# Designing a minibinder for a viral tail protein

How does a small helical binder cover greasy strands while also satisfying the charged side chains and exposed backbone around them? That is the problem posed by this site on a tail protein from a viral metagenome.

Target sequence: MAETTFTVVECTKTGIPDISVHASHVDGTTITNADYGRIPNDGKVVLLVDAVAADTFTFTPVLDKYGRTETLAVPIVITDFGIIGPFNPEIWNQADGCVIFKLTTGGAVIMLAVRVGTPT

Starting binder: NDEDEEDYDEEDFLQQALQLVIIFIFMMKRRGRKVDIEEIIRMFIRAMAAALGLDLSDREIEELAEQLQELVEEEEKKKKQ

This is the structural model for those sequences.
């Protein structure tokens, strides 16, 4: 099982510090359909998506600690571009604090994880 | 963000939203992709409000969207010179 852990970029009211010097910080990440994507998440993270070809995201929720009905994994279709999230950590965070997902097709979706709400 | 009232800094929100949109446009343009600003504005406002725990009405979202679109257009003009 292959996993790709996303780097979360901080977005403040002044943007990403030194973006002109470090443009590679916003190049984004691609994964295959054999990989899990893992996003460190504190509830303020969103995923910016450029779908060069349409694909489907399937995020895996966690079970309620009382064994009650949990939210089933919900497929999200992105056909061109979009934004996914934020993710409620109580629903989506695995034991390591990451949200996990798979792509149905893979290879043609570029993604950037961004944390919002951080003061400059 | 830890206020017990629904008081939020609208200008601060707009500046953060502007930067999120600029990052996305920069990401897309590096690969030669076109971005429909009107299409993404409300999407980004809703996502950011949710991340910040703000419960914005449809009217508030529309007012913010009009302001944000102007800010984005101004930033895009600066880049064309």
């Amino acid at each position: 099982m292959a996993e790709t852990t996303f780097t979360v970029v901080e977005c403040t009211k002044t943007g990403i510090p030194d973006i002109s010097v470090h443009a590679s910080h916003v190049d984004g990440t691609t994964i295959t359909n054999a990989d899990y994507g893992r996003i460190p998440n504190d509830g303020k993270v969103v995923l910016l998506v450029d779908a060069v070809a349409a694909d489907t995201f399937t995020f895996t929720p966690v079970l309620d600690k009382y064994g009650r009905t949990e939210t089933l994994a919900v497929p999200i279709v992105i056909t061109d571009f979009g934004i996914i999230g934020p993710f409620n950590p109580e629903i989506w965070n695995q034991a390591d604090g990451c949200v996990i997902f798979k792509l149905t097709t893979g290879g043609a979706v570029i993604m950037l994880a961004v944390r919002v709400g951080t003061p400059t | 963000n830890d206020e017990d009232e629904e008081d939020y800094d609208e200008e601060d929100f707009l500046q953060q939203a502007l930067q999120l949109v600029i990052i996305f446009i920069f990401m897309m343009k590096r690969r030669g992709r076109k971005v429909d600003i009107e299409e993404i504005i409300r999407m980004f406002i809703r996502a950011m409000a949710a991340a910040l725990g703000l419960d914005l009405s449809d009217r508030e979202i529309e007012e913010l969207a009009e302001q944000l679109q102007e800010l984005v257009e101004e930033e895009e003009k600066k880049k064309k010179q």

All structures here are modeled, and the effects on binding are estimates that no experiment has tested. Each variant is compared with the baseline, the best design so far, and its substitutions carry forward only if it becomes the new baseline.

## D12N/R30H

Binder Asp12 and Arg30 form salt bridges with target Lys13 and Asp27, respectively. What do asparagine and histidine do in their place?

Result: Predicted affinity falls. Asn12 rests against Lys13 and His30 hydrogen-bonds to Asp27, probably poor compensation for the lost charge pairing.

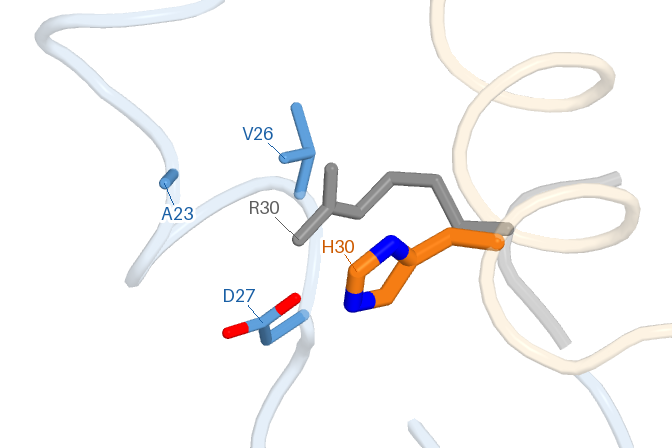
R30H beside target Ala23, Val26 and Asp27, with the old side chain gray, the new one orange and target residues blue. Only one of the repeated predictions is pictured each time, with dashes for its possible hydrogen bonds; the discussion ignores those that don't recur across predictions.

## L20F/F24Y

Binder Leu20 touches target Cys11, Leu48, Val114 and Val116, while binder Phe24 meets Leu48 and Phe81. What if both grow?

Result: The pair is predicted to destabilize the complex. Phe20 adds target Val46 and Ile83, and Tyr24 trades Phe81 for backbone hydrogen bonds. The binder's second helix loses contacts, perhaps through crowding.

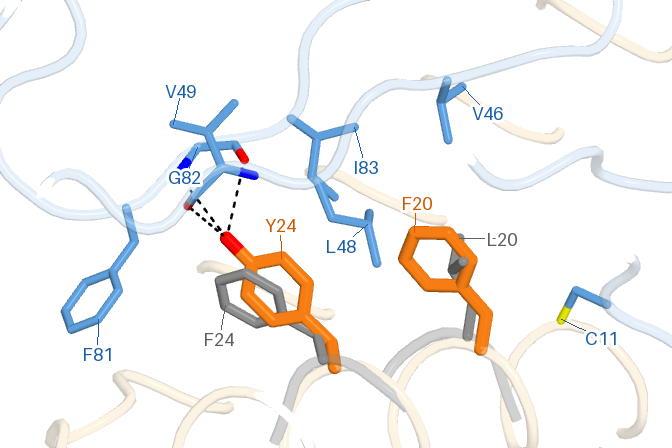
L20F/F24Y among target Val46, Leu48, Phe81 and Ile83.

## F44H/M48W

On the binder's second helix, Phe44 covers target Leu48 and Ile83, and Met48 touches target Val116. How do histidine and tryptophan fare?

Result: Predicted affinity falls sharply. His44 keeps only Ile83, while Trp48 still meets Val116. Burying a polar ring or accommodating a bulky one could be responsible.

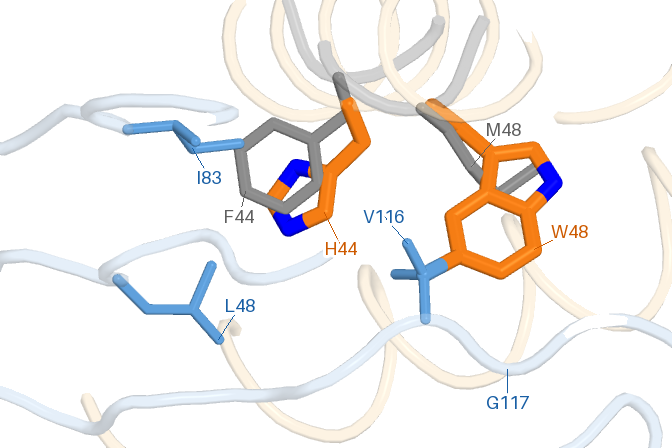
F44H/M48W near target Leu48, Ile83 and Val116.

## Q15I/Q19E

Binder Gln15 touches target Lys13, and binder Gln19 lies along the Lys13–Gly15 loop. What follows when one turns hydrophobic and the other acidic?

Result: The variant is predicted to destabilize the complex. Ile15 keeps Lys13, but Glu19 shifts to target Cys11 and Ile16. Leaving that stretch of loop may be the cost.

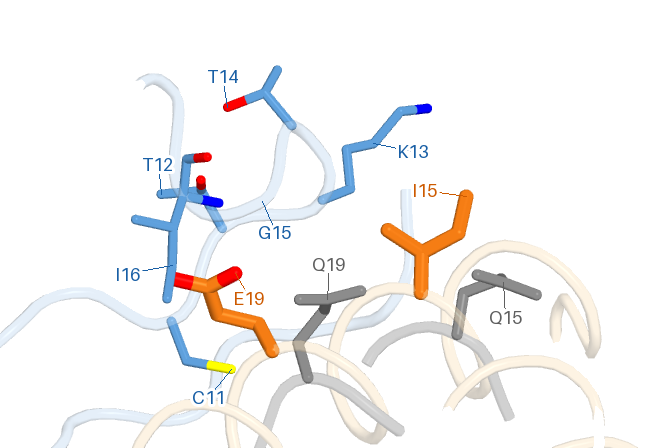
Q15I/Q19E along target Cys11 through Ile16.

## M28L/R31N/R46E

Binder Met28 touches target Asp50 and Phe81, binder Arg31 salt-bridges to Asp50, and binder Arg46 has no steady partner. What does replacing all three do?

Result: Predicted affinity falls. Leu28 keeps both neighbors, Asn31 hydrogen-bonds to Asp50, and Glu46 stays unengaged. A more negative binder may suit this acidic site less, though no substitution is isolated.

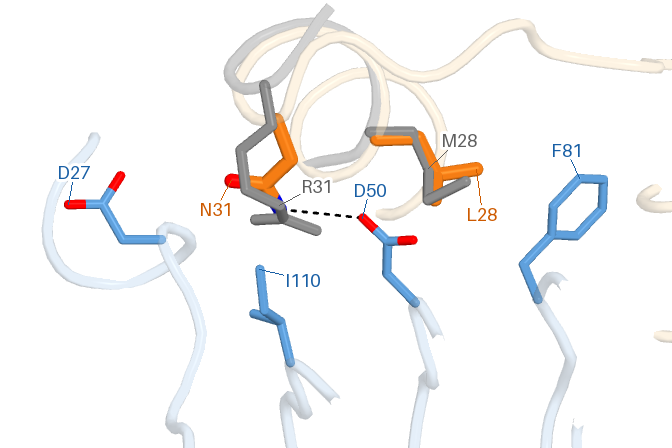
M28L/R31N near target Asp50, Phe81 and Ile110.

## Q16N/D36S

Binder Gln16 touches target Lys13 and hydrogen-bonds to the target backbone at Gly117, while binder Asp36 makes no steady contact. What if both shorten?

Result: Predicted affinity rises, and this becomes the baseline. Asn16 hydrogen-bonds to the target backbone at Cys11, Thr12 and Gly117. The shorter amide plausibly fits better, although Ser36 could contribute without touching the target.

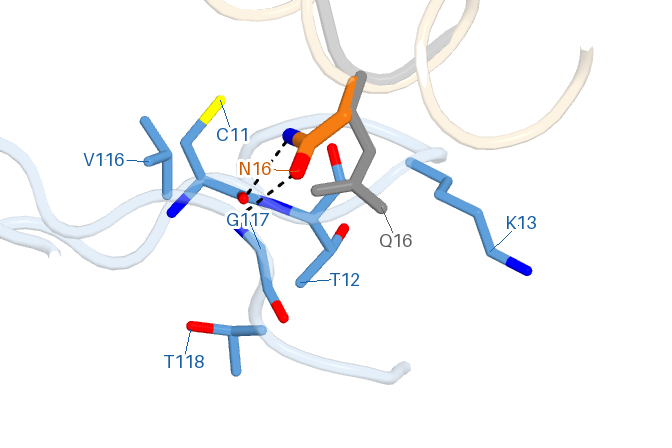
Q16N beside target Cys11, Thr12, Lys13 and Gly117.

## A51V/L71I

Binder Ala51 touches target Pro86, while binder Leu71, on the third helix, has no lasting target contact. What do β-branched replacements bring?

Result: They are predicted to destabilize the complex. Val51 adds target Lys44 and Ile71 remains unengaged, so the contacts do not explain the decline.

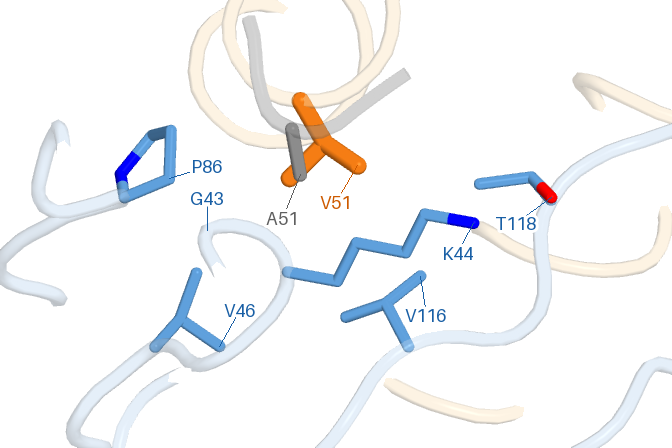
A51V near target Lys44, Pro86 and Val116.

## F24L/R30E/A51L

Binder Phe24 meets target Leu48 and Phe81, binder Arg30 pairs with target Asp27, and binder Ala51 touches target Pro86. What about two leucines and a charge reversal?

Result: Predicted affinity falls steeply. The binder cannot be placed reliably, so its new contacts are unknown. Repulsion between Glu30 and Asp27 is one plausible cause.

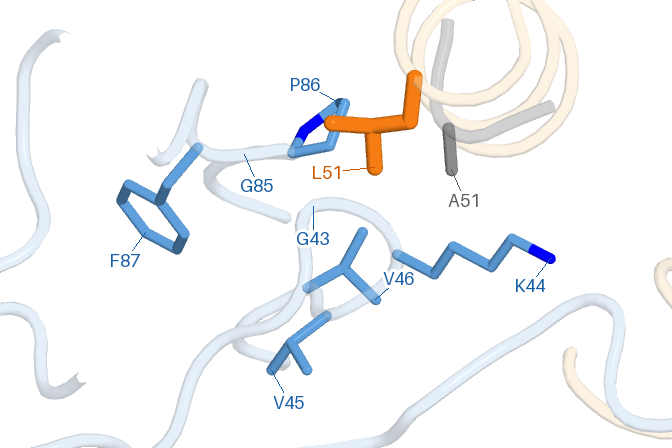
A51L, overlaid on the baseline's pose, near target Lys44, Val46 and Pro86.

## R31A/A47R

Binder Arg31 engages target Asp50 and Ile110, and binder Ala47 touches target Ile83. What if they swap side chains?

Result: The swap is predicted to destabilize the complex greatly. Arg47 hydrogen-bonds to the Ile83 backbone, but Ala31 only grazes Asp50. Depriving that carboxylate of a partner, or putting charge beside a greasy strand, may be costly.

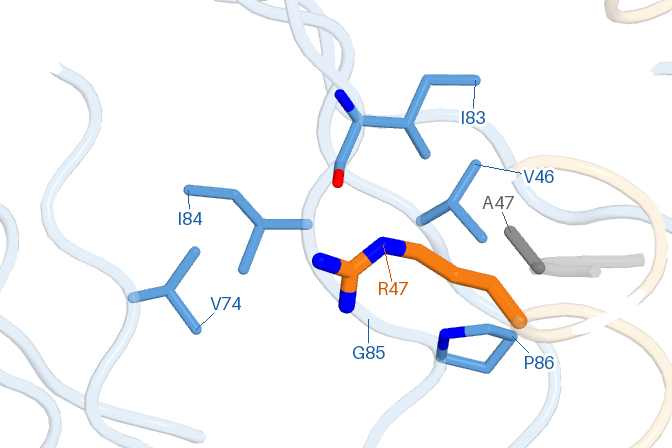
A47R near target Val46, Ile83 and Pro86.

## Q19R/M43Q/A51T

Binder Gln19 follows target Lys13–Gly15, binder Met43 brushes target Gly82 and Ile83, and binder Ala51 meets target Pro86. How do more polar residues fare?

Result: Predicted affinity falls a long way. Gln43 hydrogen-bonds to the Ile83 backbone and Thr51 adds target Lys44 and Val116, but Arg19 leaves Thr14 and Gly15. Its positive charge beside Lys13 may also hurt.

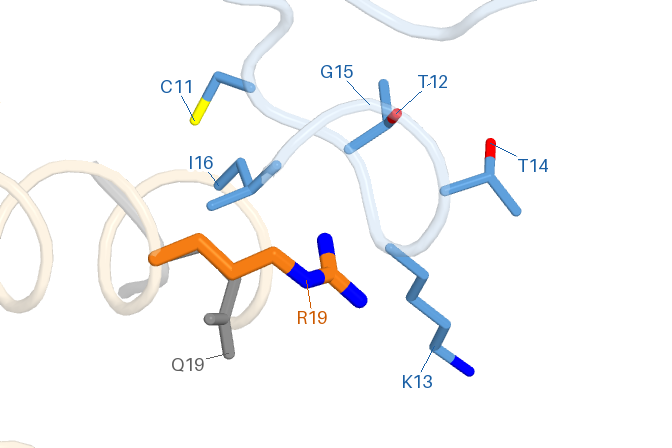
Q19R along target Cys11 through Ile16.

## D12E/I23L/A51V

Binder Asp12 pairs with target Lys13, binder Ile23 touches target Cys11 and Ile16, and binder Ala51 meets target Pro86. Do three conservative substitutions matter?

Result: They are predicted to stabilize the complex, and all enter the baseline. Glu12 keeps the salt bridge and adds target Pro119, Val51 adds target Lys44, and Leu23 extends to target Val26, Leu48, Leu112 and Val114. Leucine's fuller reach into this hydrophobic patch is a likely contributor, though it is not tested alone.

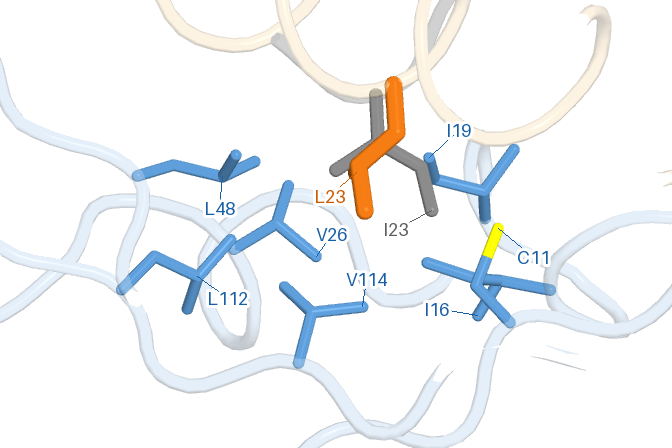
I23L among target Ile16, Val26, Leu48, Leu112 and Val114.

## N16F/F26M

Binder Asn16 now hydrogen-bonds to the backbone of target Lys13, and binder Phe26 covers target Ile19, Ala23 and Val26. What if one position gains a ring and the other loses it?

Result: Predicted affinity falls. Phe16 spreads over target Val116–Pro119 without a hydrogen bond, and Met26 retains only Ile19. Either loss could outweigh the added packing.

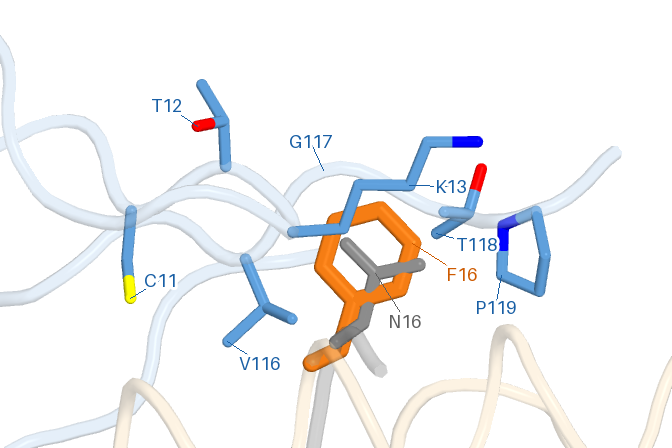
N16F near target Lys13 and Val116 through Pro119.

## N16R/R31K/F44S

Binder Asn16 touches target Lys13 and Gly117, binder Arg31 pairs with target Asp50, and binder Phe44 covers target Leu48 and Ile83. What do arginine, lysine and serine offer?

Result: Predicted affinity is about unchanged, and the baseline stays. Arg16 hydrogen-bonds to the target backbone at Gly117 and Thr118, Lys31 turns to target Asp27, and Ser44 hardly reaches Ile83. Binder Phe24 gains contacts while binder Glu12 loses its salt bridge, so gains and losses may cancel.

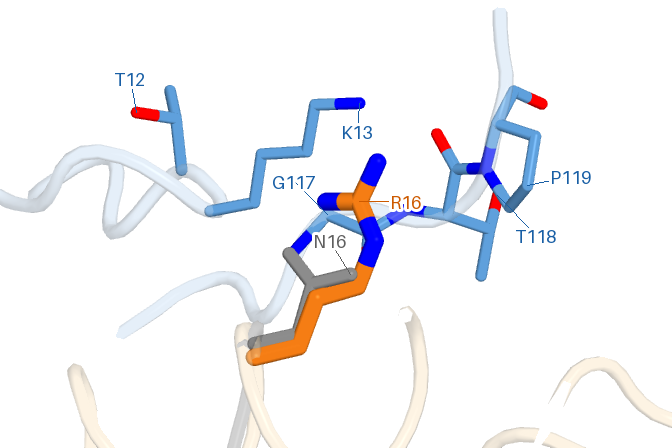
N16R near target Lys13, Gly117 and Thr118.

## Q19Y/F26E

Binder Gln19 lines target Thr12–Gly15, and binder Phe26 sits on target Ile19, Ala23 and Val26. How do tyrosine and glutamate compare?

Result: They are predicted to destabilize the complex severely. Tyr19 moves to target Val9, Cys11, Ile16 and Pro17, while Glu26 lies against Ile19 and Val26. Both the abandoned loop contacts and a charge on a nonpolar surface are plausible penalties.

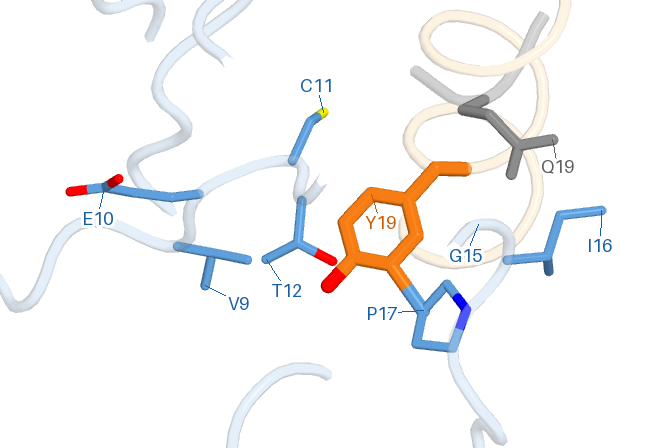
Q19Y near target Val9, Cys11, Ile16 and Pro17.

## R31N/M43L

Binder Arg31 salt-bridges to target Asp50, and binder Met43 rests on target Gly82 and Ile83. What happens with shorter side chains?

Result: Predicted affinity holds roughly steady, leaving the baseline in place. Asn31 hydrogen-bonds to Asp50 and touches target Ile110, while Leu43 skims Ile83. A neutral donor apparently can stand in for this salt bridge.

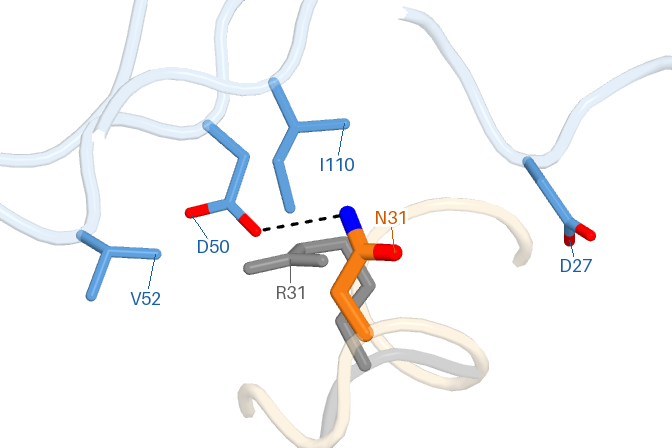
R31N near target Asp27, Asp50 and Ile110.

## R30M/R31F

Binder Arg30 and Arg31 pair with target Asp27 and Asp50. What if both become hydrophobic?

Result: Predicted affinity falls heavily. Met30 only brushes target His25, and Phe31 lies against target His25 and Ile110. Each aspartate loses a polar partner, which this packing probably cannot repay.

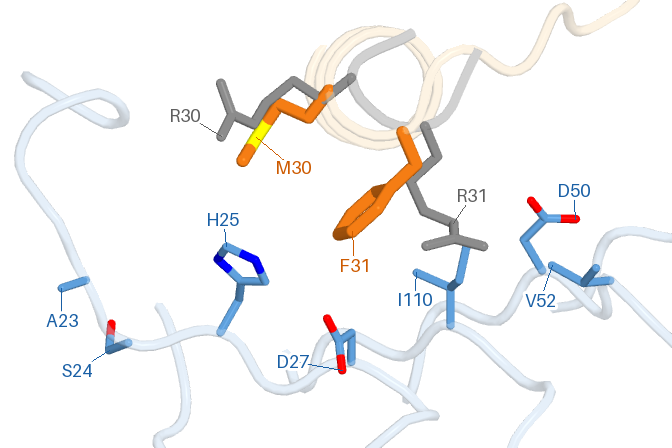
R30M/R31F near target His25, Asp27, Asp50 and Ile110.

## F44V/K80G

Binder Phe44 covers target Leu48 and Ile83, while Lys80, near the binder's end, has no steady partner. What does trimming both do?

Result: Predicted affinity rises, giving a new baseline. Val44 scarcely meets Ile83, but binder Phe24 gains target Val49, Gly82 and Ile83. A smaller neighbor may let that ring settle. The same shift accompanies Ser44 without a net gain, however, and Gly80, though unengaged, may contribute.

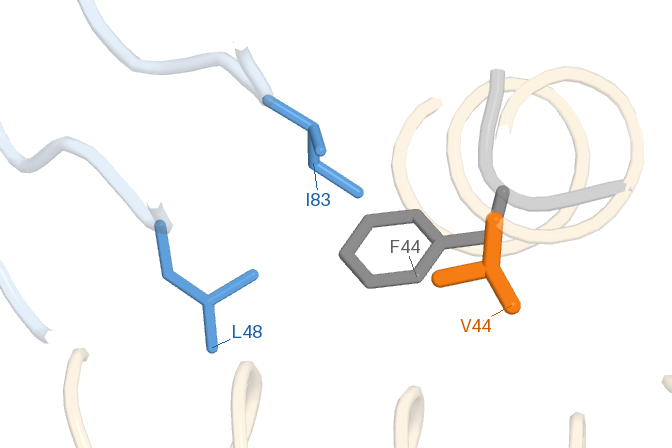
F44V beside target Leu48 and Ile83.

## L20I/R31N

Binder Leu20 touches target Leu48, Val114 and Val116, and binder Arg31 engages target Asp50 and Ile110. How do isoleucine and asparagine fare together?

Result: The combination is predicted to destabilize the complex. Ile20 exchanges Val116 for target Cys11, and Asn31 keeps only Ile110. Altered branching, or the absence this time of a hydrogen bond to Asp50, may explain it.

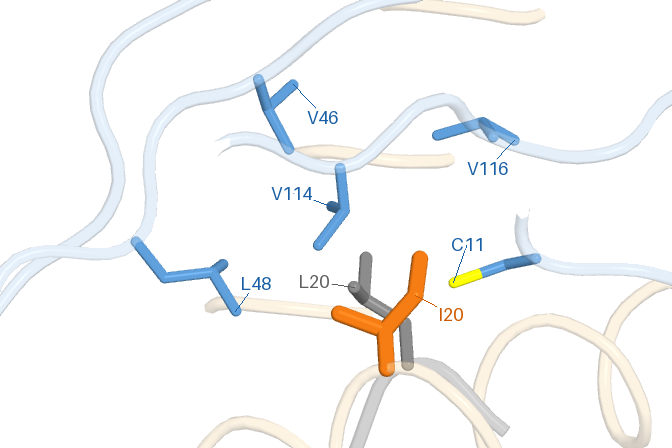
L20I among target Cys11, Leu48, Val114 and Val116.

## What the predictions favor

The best design carries D12E/Q16N/I23L/D36S/F44V/A51V/K80G, and its predicted affinity is far above that of the starting binder.

Final sequence: NDEDEEDYDEEEFLQNALQLVILFIFMMKRRGRKVSIEEIIRMVIRAMAAVLGLDLSDREIEELAEQLQELVEEEEKKKGQ

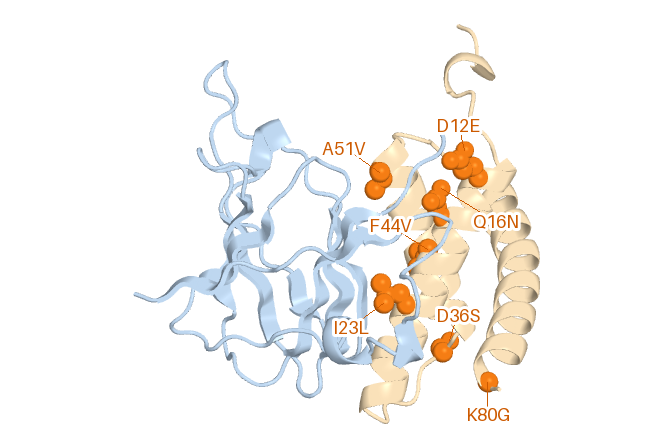
The final complex, with the target pale blue, the binder pale orange and side chains that differ from the start as orange spheres.

The predictions favor a hydrophobic face on the binder's first helix. Its Leu20, Leu23, Phe24 and Met27 surround target Leu48, while its Phe26 covers target Ile19, Ala23 and Val26. The second helix adds nonpolar support near target Phe81, Ile83 and Pro86, and needs no aromatic ring at binder position 44.

Around this core, the favored binder has an acid at 12 for target Lys13, a backbone-binding donor such as asparagine at 16, and glutamine at 19 along the loop. It keeps arginine at 30 for target Asp27 and a polar donor at 31 near target Asp50. Binder Arg33, never varied, pairs with target Asp50 and Asp80.

Because the substitutions come in groups, individual preferences remain inferences. The predictions argue against enlarging binder positions 20 and 24 together, placing charge on the nonpolar patch under position 26, displacing position 19 from its loop, and facing the target's aspartates with hydrophobic or acidic side chains at 30 and 31.